# Side-chain swaps in a minibinder against dTDP-4-dehydrorhamnose 3,5-epimerase

The target is dTDP-4-dehydrorhamnose 3,5-epimerase from Cytophagales.

Target sequence: MKKLDSFPGGAFLFESHHFEDERGIFLKVFNTDNSFLNDYTVRQINYVTSVEKHTLRGLHYQRDTNAESKIFRVISGAAQVAFVDVRTDSPTYLQASTVVLDNPKRAVAIPRGFATGYLTLTAHTVMLYLADNDYNVGAEAGLLWNDPKLNINWQIKNPILSEKDKGWSIVSN

Starting binder sequence: RRRFDDPDDRAFLSLQIEFLESILPLLEALARTGSKVFTPTPYSPSVDDETGDLEFTLSTDPATIAGIREALRILRARRAQ

Co-folded model of the target and the binder:
């Protein structure tokens, strides 16, 4: 596996080991024998489909000791992933970054203490994401996807969202 | 309720059904043997009523397995329309 890009606060884009020929692709989606995922403990493997393009999910995080790091991979289709540092004592607090995933060979790893979400850029998008902590509804929190203070440059201004994701608070102060 | 007249939407629906049909017996078999690989706090699989979007966590938890069965029922009903 090789790191392709890094983002403020410690997120990074990487390319997985793969082999491809006219029959298709072999892809090593996850393994612990590499140097930068060596200590990653998988607690969740999440499978999410979006029939419609321009579907937006997020931004989500879990508070305090329930914080989770995530690895996003688009298995089919394309998505713009966004992540925001919500660690209040971080030098990159409230900085947002985005990356487009349009190739199943690539994934983005996002540290604990980030709010995360994504916008699908194609119909029939399949997202696979890992988390290293358990889901805890009592610790669940979010940021509004288009909060002006975050300045996320989403490729689409009128995405499809759930009512829950429309209802997150803006960051004021 | 969303209509699946588009052949690409119908093909995608079929792929979702086939994926769940593949994993459900494996999860049930692992649960019978007491295997607890990826057994987080129970999280209910869902199919969105309007969009048909599928969401679930891979788990041998009984609630997850029951939720995958319900997701299959819903998706198969949509394919039949």
């Amino acid at each position: 596996m090789k790191k392709l890009d890094s983002f403020p606060g410690g997120a990074f884009l990487f390319e997985s080991h793969h082999f491809e020929d006219e029959r298709g692709i072999f892809l090593k989606v996850f393994n612990t024998d590499n140097s930068f995922l060596n200590d990653y403990t998988v607690r969740q493997i999440n499978y999410v489909t979006s029939v419609e393009k321009h579907t937006l999910r997020g931004l989500h995080y879990q508070r305090d000791t329930n914080a989770e790091s995530k690895i996003f991979r688009v298995i089919s289709g394309a998505a713009q992933v966004a992540f925001v540092d919500v660690r209040t004592d971080s030098p990159t607090y409230l900085q947002a970054s985005t990356v487009v995933l349009d190739n199943p060979k690539r994934a983005v790893a996002i540290p604990r203490g980030f709010a995360t979400g994504y916008l699908t850029l194609t119909a029939h998008t399949v997202m696979l994401y890992l988390a290293d902590n358990d889901y805890n509804v009592g610790a669940e929190a979010g940021l509004l996807w288009n909060d002006p203070k975050l300045n996320i440059n989403w490729q689409i201004k009128n995405p499809i969202l759930s009512e829950k994701d429309k209802g997150w608070s803006i960051v004021s102060n | 309720r969303r209509r699946f007249d588009d052949p690409d939407d119908r093909a995608f629906l079929s792929l979702q059904i086939e994926f769940l049909e593949s994993i459900l017996p494996l999860l049930e078999a692992l649960a019978r043997t007491g295997s607890k690989v990826f057994t987080p706090t129970p999280y209910s699989p869902s199919v969105d009523d309007e969009t048909g979007d599928l969401e679930f966590t891979l788990s041998t938890d009984p609630a997850t397995i029951a939720g995958i069965r319900e997701a299959l029922r819903i998706l198969r009903a949509r394919r039949a329309q």

Every structure and outcome described here is a computed prediction, and none has been measured.

## 1. Mutant L58I

Swapping L58 of the starting binder for isoleucine leaves predicted binding essentially unchanged. This loop residue lies against target I45 and shares a backbone hydrogen bond with it. Isoleucine preserves both interactions, so the site appears to accept either branching pattern. The starting design remains the template, meaning the best design so far, on which the next mutant is built.

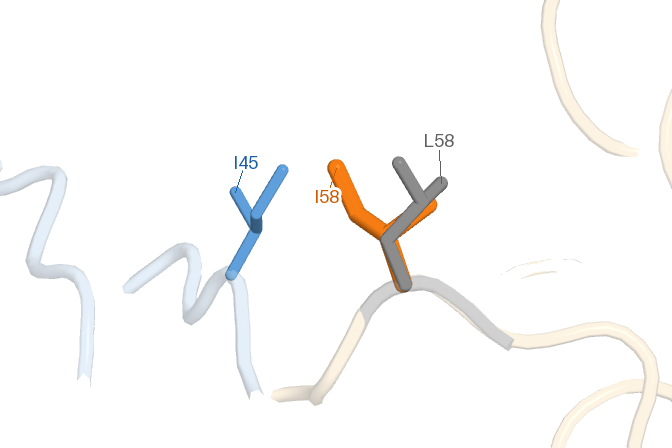
L58I beside target I45, with the old side chain in gray, the new one in orange and the target in blue. Dashes in these pictures mark polar contacts in a single prediction; the text goes by what most predictions agree on, which may be fewer bonds.

## 2. Mutant D53A

D53A, in the binder's second strand, is expected to hurt binding. The aspartate rests against target T49 and S50, hydrogen-bonds to the backbone of V51 and forms a salt bridge with R57. Alanine only grazes T49 and V51. Binder T39 gains hydrogen bonds to target R43 and D134, but these apparently cannot make up for the missing carboxylate. The template keeps D53.

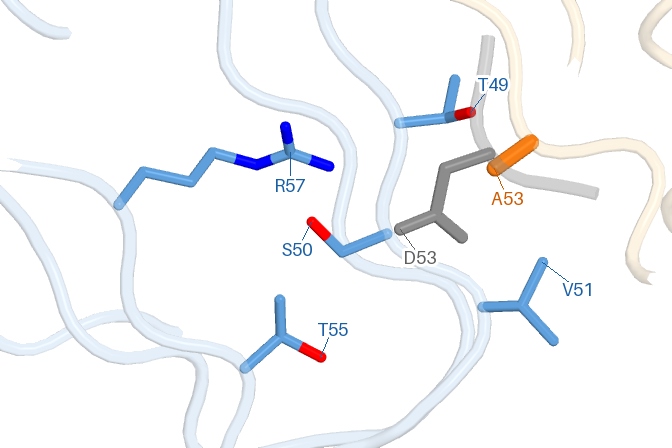
D53A with target T49, S50, V51 and R57.

## 3. Mutant D53G

With D53G, predicted binding is again reduced. Glycine, like alanine, gives up the salt bridge to target R57 and the hydrogen bond to V51, and in both mutants binder L54 stops packing against target T49. The shared pattern suggests that the aspartate is an anchor, and the swap is dropped.

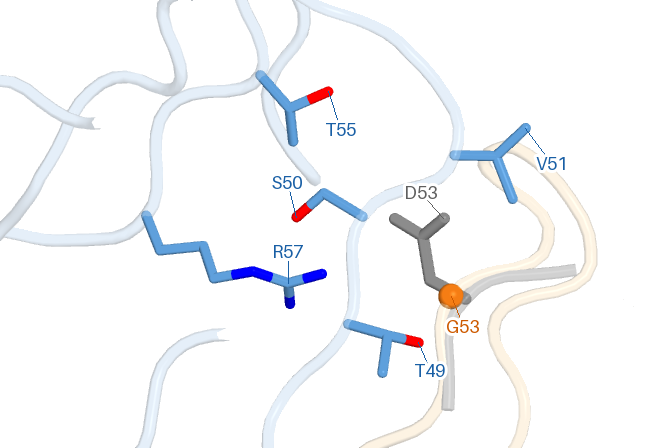
D53G with target T49, S50, V51 and R57.

## 4. Mutant P40G

The loop swap P40G improves predicted binding. Neither proline nor glycine does more than brush target R43 and D134. The gain appears next door, where binder T41 now packs against target D134 and uses its backbone to hydrogen-bond with D134 and the backbone of Y135. Removing the rigid proline ring probably lets the loop settle onto the target.

Binder F38 loses contact with target V42, and binder L54 no longer packs against target T49, but both losses seem affordable. P40G enters the template.

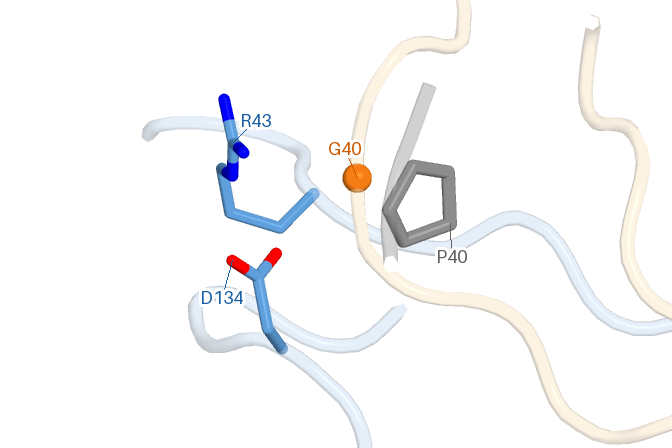
P40G near target R43 and D134.

## 5. Mutant F12M/E55A

F12M/E55A sharply reduces predicted binding. In the binder's first helix, the ring of F12 covers target T49, V51, H124 and V126, whereas methionine reaches only H124. In the second strand, A55 still touches target V48 but cannot form the glutamate's salt bridge with R57. The binder shifts, and its T41 leaves target D134 and Y135. Either swap could be responsible, and neither is kept.

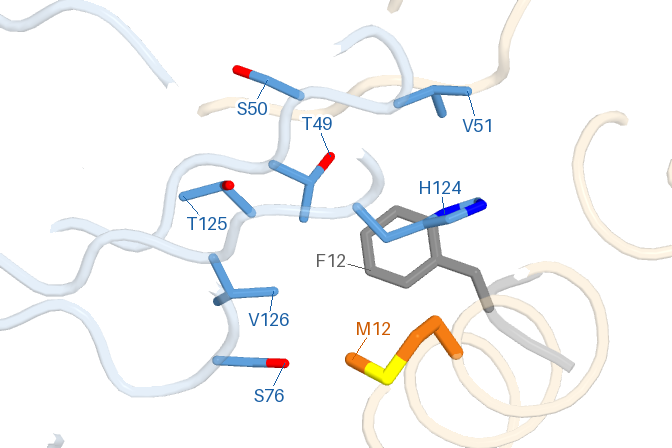
F12M among target T49, V51, H124 and V126.

## 6. Mutant F12R/F19I

The helix swaps F12R/F19I are expected to hurt binding severely. The binder can no longer be placed reliably, so only the old contacts offer clues. Arginine would bring a charge to the largely nonpolar patch under binder F12, while isoleucine removes the ring that binder F19 lays against target Y47. Both are plausible causes, and the template retains its phenylalanines.

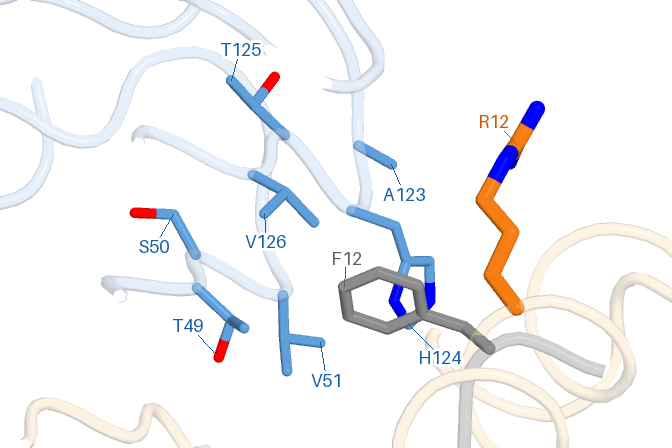
F12R with target T49, V51, H124 and V126.

## 7. Mutant T41P

Predicted binding is reduced by T41P. Proline still sits against target D134, but the binder's backbone hydrogen bonds to D134 and Y135 disappear. Proline has no amide hydrogen to donate and restricts the shape of a loop, and either property could explain the loss. T41 stays.

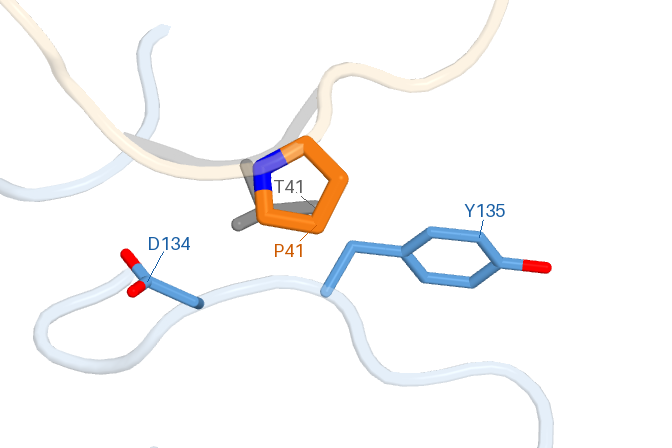
T41P beside target D134 and Y135.

## 8. Mutant T57I

T57I, in the binder's second strand, lowers predicted binding. Threonine contacts target Q44 and hydrogen-bonds to N46. Isoleucine touches both but lacks the hydrogen bond, and binder T41 also loses its hold on target D134 and Y135. One reading is that the extra bulk disturbs the seating of the loop. The swap is set aside.

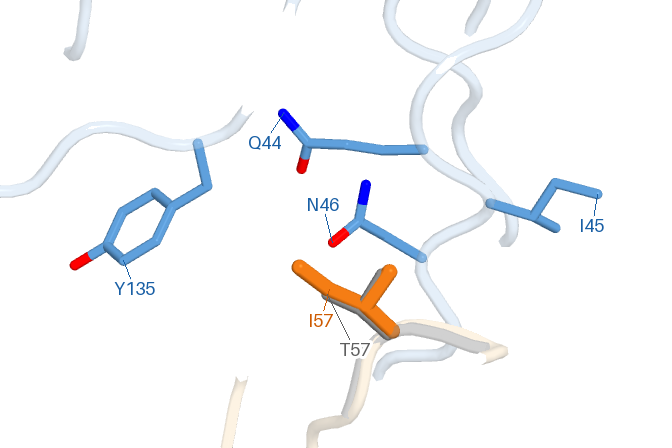
T57I with target Q44, I45, N46 and Y135.

## 9. Mutant F12I

The single swap F12I greatly reduces predicted binding. No dependable model of the complex emerges, and this time the effect belongs to position 12 alone. Hydrophobicity is evidently not enough: the patch formed by target T49, V51, H124 and V126 seems to need the reach and flat face of a ring. Isoleucine's branching close to the backbone may also suit the helix poorly. The template keeps F12.

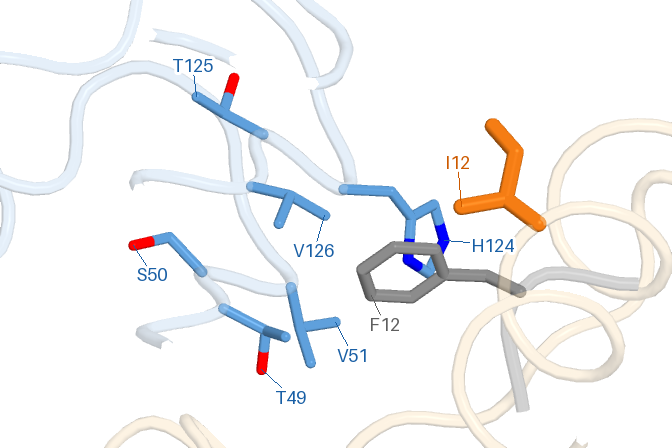
F12I among target T49, V51, H124 and V126.

## 10. Mutant F56S/T57V

Together, F56S/T57V are expected to hurt binding. Serine preserves the strand's backbone hydrogen bond with target Y47 but loses the ring's packing against it. Valine cannot hydrogen-bond to target N46 and only skims I45 and N46. Binder T41 trades its backbone bonds for a side-chain bond to target Y135, and binder E55 comes away from target V48. The cost cannot be divided between the swaps, and both are discarded.

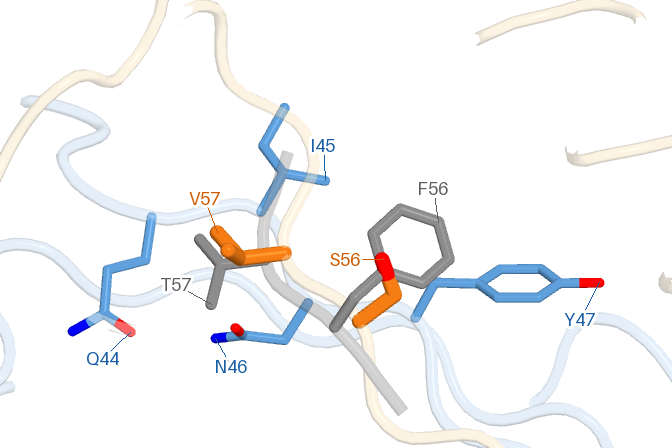
F56S/T57V along target Q44, I45, N46 and Y47.

## 11. Mutant T57A

Predicted binding is improved by T57A. Alanine gives up the contact with target Q44 and the hydrogen bond to N46, and simply rests against N46. Elsewhere, binder Q16 gains packing with target Y47, binder P42 meets target Q44, and binder R2 forms a salt bridge with target E52.

A smaller side chain may let the surrounding interface fit better. The result also suggests that T57I suffers more from its bulk than from the missing hydrogen bond. The template now carries P40G/T57A.

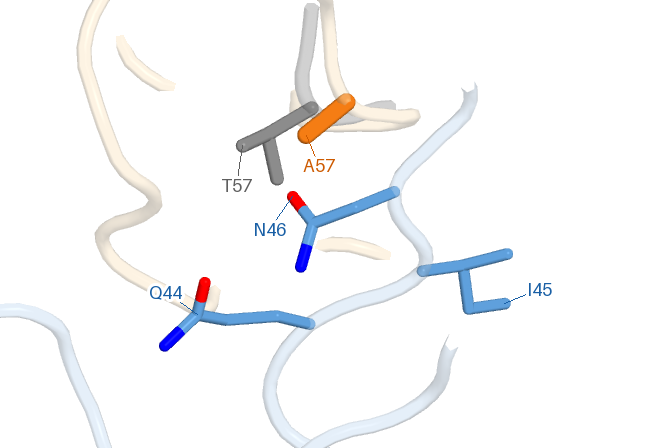
T57A beside target Q44, I45 and N46.

## 12. Mutant D9N/D53N

D9N/D53N turns two acids into amides and reduces predicted binding. Binder N9 maintains the helix's hydrogen bond to target H124. Binder N53 still meets target S50 and the V51 backbone, but loses the T49 packing and the R57 salt bridge. Because asparagine has nearly the shape of aspartate, the charge at position 53 is the likeliest cause, although D9N may contribute. Both aspartates stay.

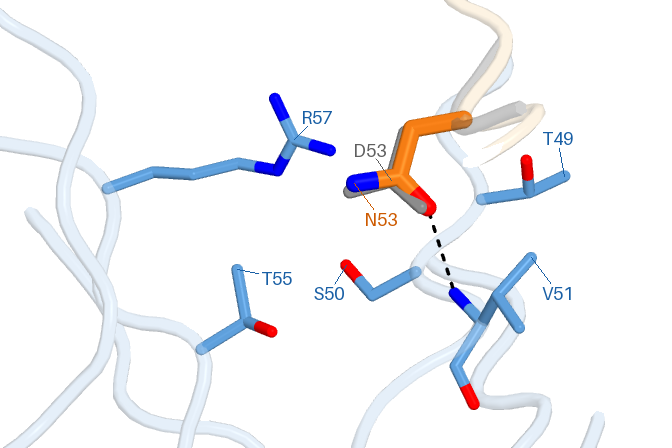
D53N with target T49, S50, V51 and R57.

## 13. Mutant D8N/D53I

A large drop in predicted binding follows from D8N/D53I, and the binder's position on the target becomes uncertain. Binder D8 hardly reaches target H124, whereas isoleucine at position 53 could form neither the salt bridge to target R57 nor the side-chain hydrogen bond to V51. The earlier single swaps point to D53I, though this pair does not isolate it. The template stands.

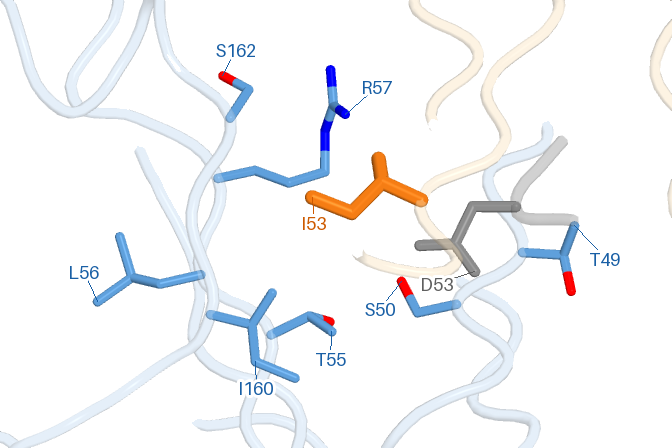
D53I with target T49, S50, T55 and R57.

## 14. Mutant T41S/A57V

T41S/A57V is expected to hurt binding considerably. Serine bonds to the backbone of target Y135, but the loop loses its backbone-to-backbone bond there and its contacts with D134. Valine touches target Q44 as well as N46, while binder P42 loses Q44. This fits the idea that branched side chains crowd position 57, although the serine could matter as much. Neither swap is carried forward.

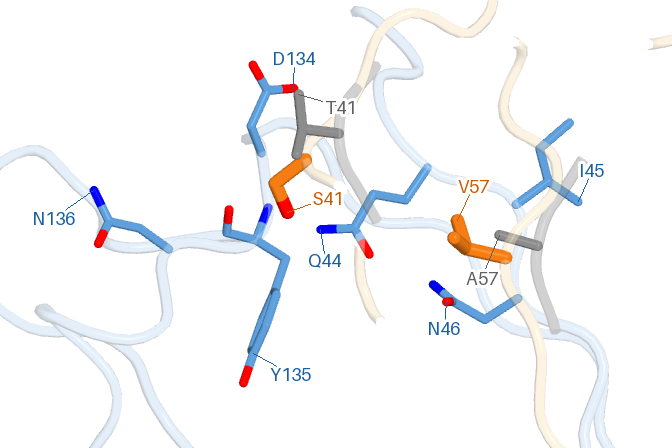
T41S/A57V with target Q44, N46, D134 and Y135.

## 15. Mutant D8E/Y43K

With D8E/Y43K, predicted binding is greatly improved. Binder E8, like the aspartate before it, makes only glancing contact with target H124. In the loop, binder K43 lies against target Y135 as the tyrosine does, and it brings a positive charge near target K164, which would normally be unfavorable. The contacts do not explain the gain, and neither swap can be credited alone. Both join P40G/T57A in the template.

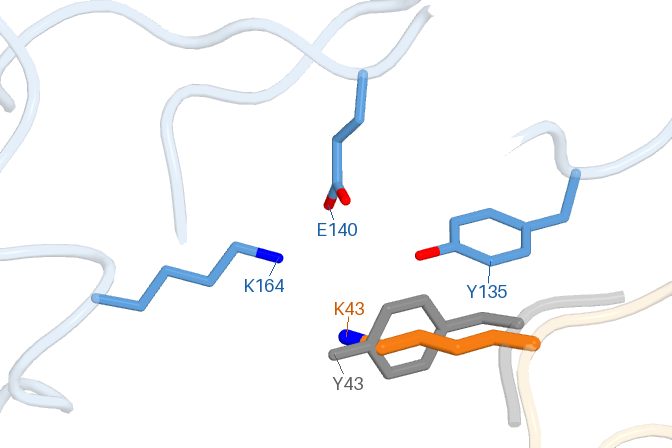
Y43K near target Y135, E140 and K164.

## 16. Mutant F38L/P42H

The loop swaps F38L/P42H leave predicted binding about the same. Leucine keeps the phenylalanine's contact with target I45 and adds V42 and R43, while histidine packs against target Q44, which proline only brushes. However, binder T41 loses target D134 as it leans onto Y135, and binder A57 loses target N46. The gains and losses may cancel, and the template is not altered.

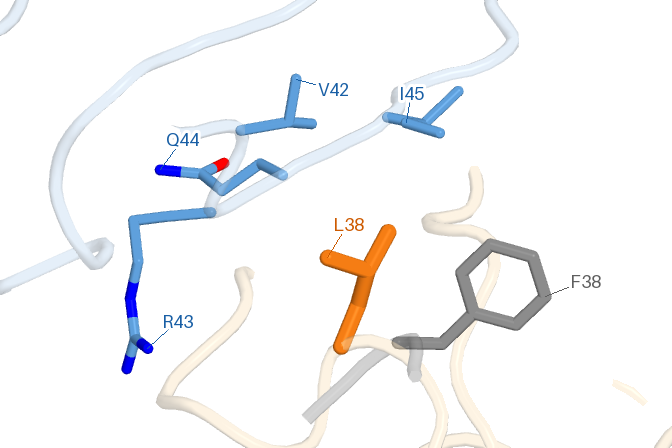
F38L with target V42, R43, Q44 and I45.

## 17. Mutant L58P

L58P strongly reduces predicted binding. Proline loses the backbone hydrogen bond with target I45 and most of the packing against it. The harmless L58I swap preserves both, which suggests that these interactions secure the end of the binder's strand against the target. L58 is retained.

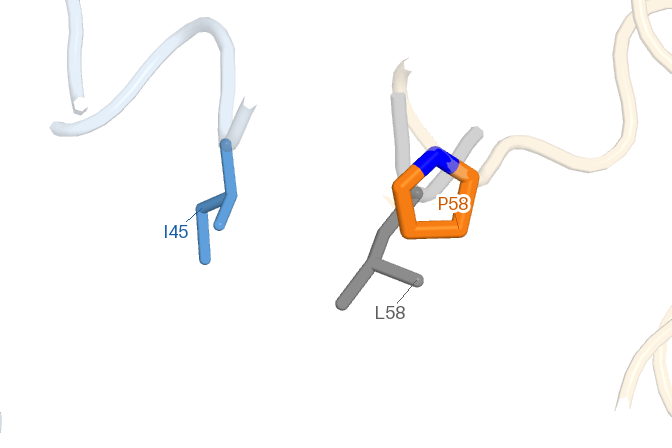
L58P beside target I45.

## 18. Mutant E55R/A57D

Predicted binding falls steeply with E55R/A57D, and no trustworthy bound arrangement is found. In the template, binder E55 packs against target V48 and pairs with target R57, so arginine would turn attraction into repulsion. Aspartate at binder position 57 would put a charge where a methyl group fits against target N46. Either could disrupt the interface, and both swaps are rejected.

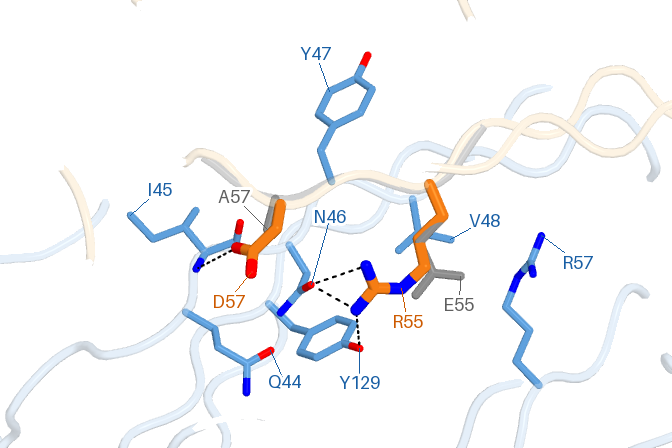
E55R/A57D with target Q44, N46, V48 and R57.

## What the target wants from a binder

The best design overall is mutant 15, which carries D8E/P40G/Y43K/T57A. Its predicted binding is much improved over the start, and its interface is modelled with confidence.

Final binder sequence: RRRFDDPEDRAFLSLQIEFLESILPLLEALARTGSKVFTGTPKSPSVDDETGDLEFALSTDPATIAGIREALRILRARRAQ

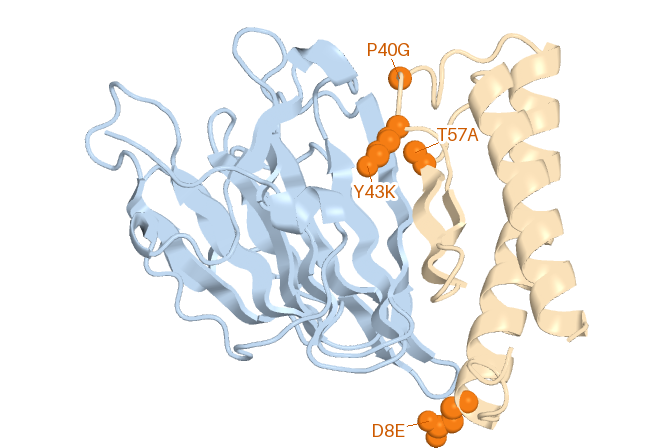
The final complex, with the target in pale blue, the binder in pale orange and the side chains that differ from the start as orange spheres.

The predictions favor a binder that pairs with the target's strand, through backbone hydrogen bonds from binder L54, F56 and L58 to target T49, Y47 and I45, respectively. Along this stretch they favor aspartate at 53, facing target R57, a small alanine at 57, and leucine or isoleucine at 58. Glutamate at 55 and phenylalanine at 56 also look worth keeping, though that evidence comes from paired swaps.

On the binder's helix, the clearest preference is for phenylalanine at 12, spread over target T49, V51, H124 and V126. Binder Q16 and F19 add contacts with target Y47, and binder D9 bonds to target H124. In the loop, glycine at 40 appears to free the backbone of T41 to meet target D134 and Y135. Binder E8 and K43 are favored as a pair, for reasons that remain unclear.

The swaps to avoid, by these predictions, are those that remove the ring at binder position 12, neutralize or reverse the acids facing target R57, add bulk or charge at binder position 57, or place proline at 41 or 58, where the backbone itself bonds to the target.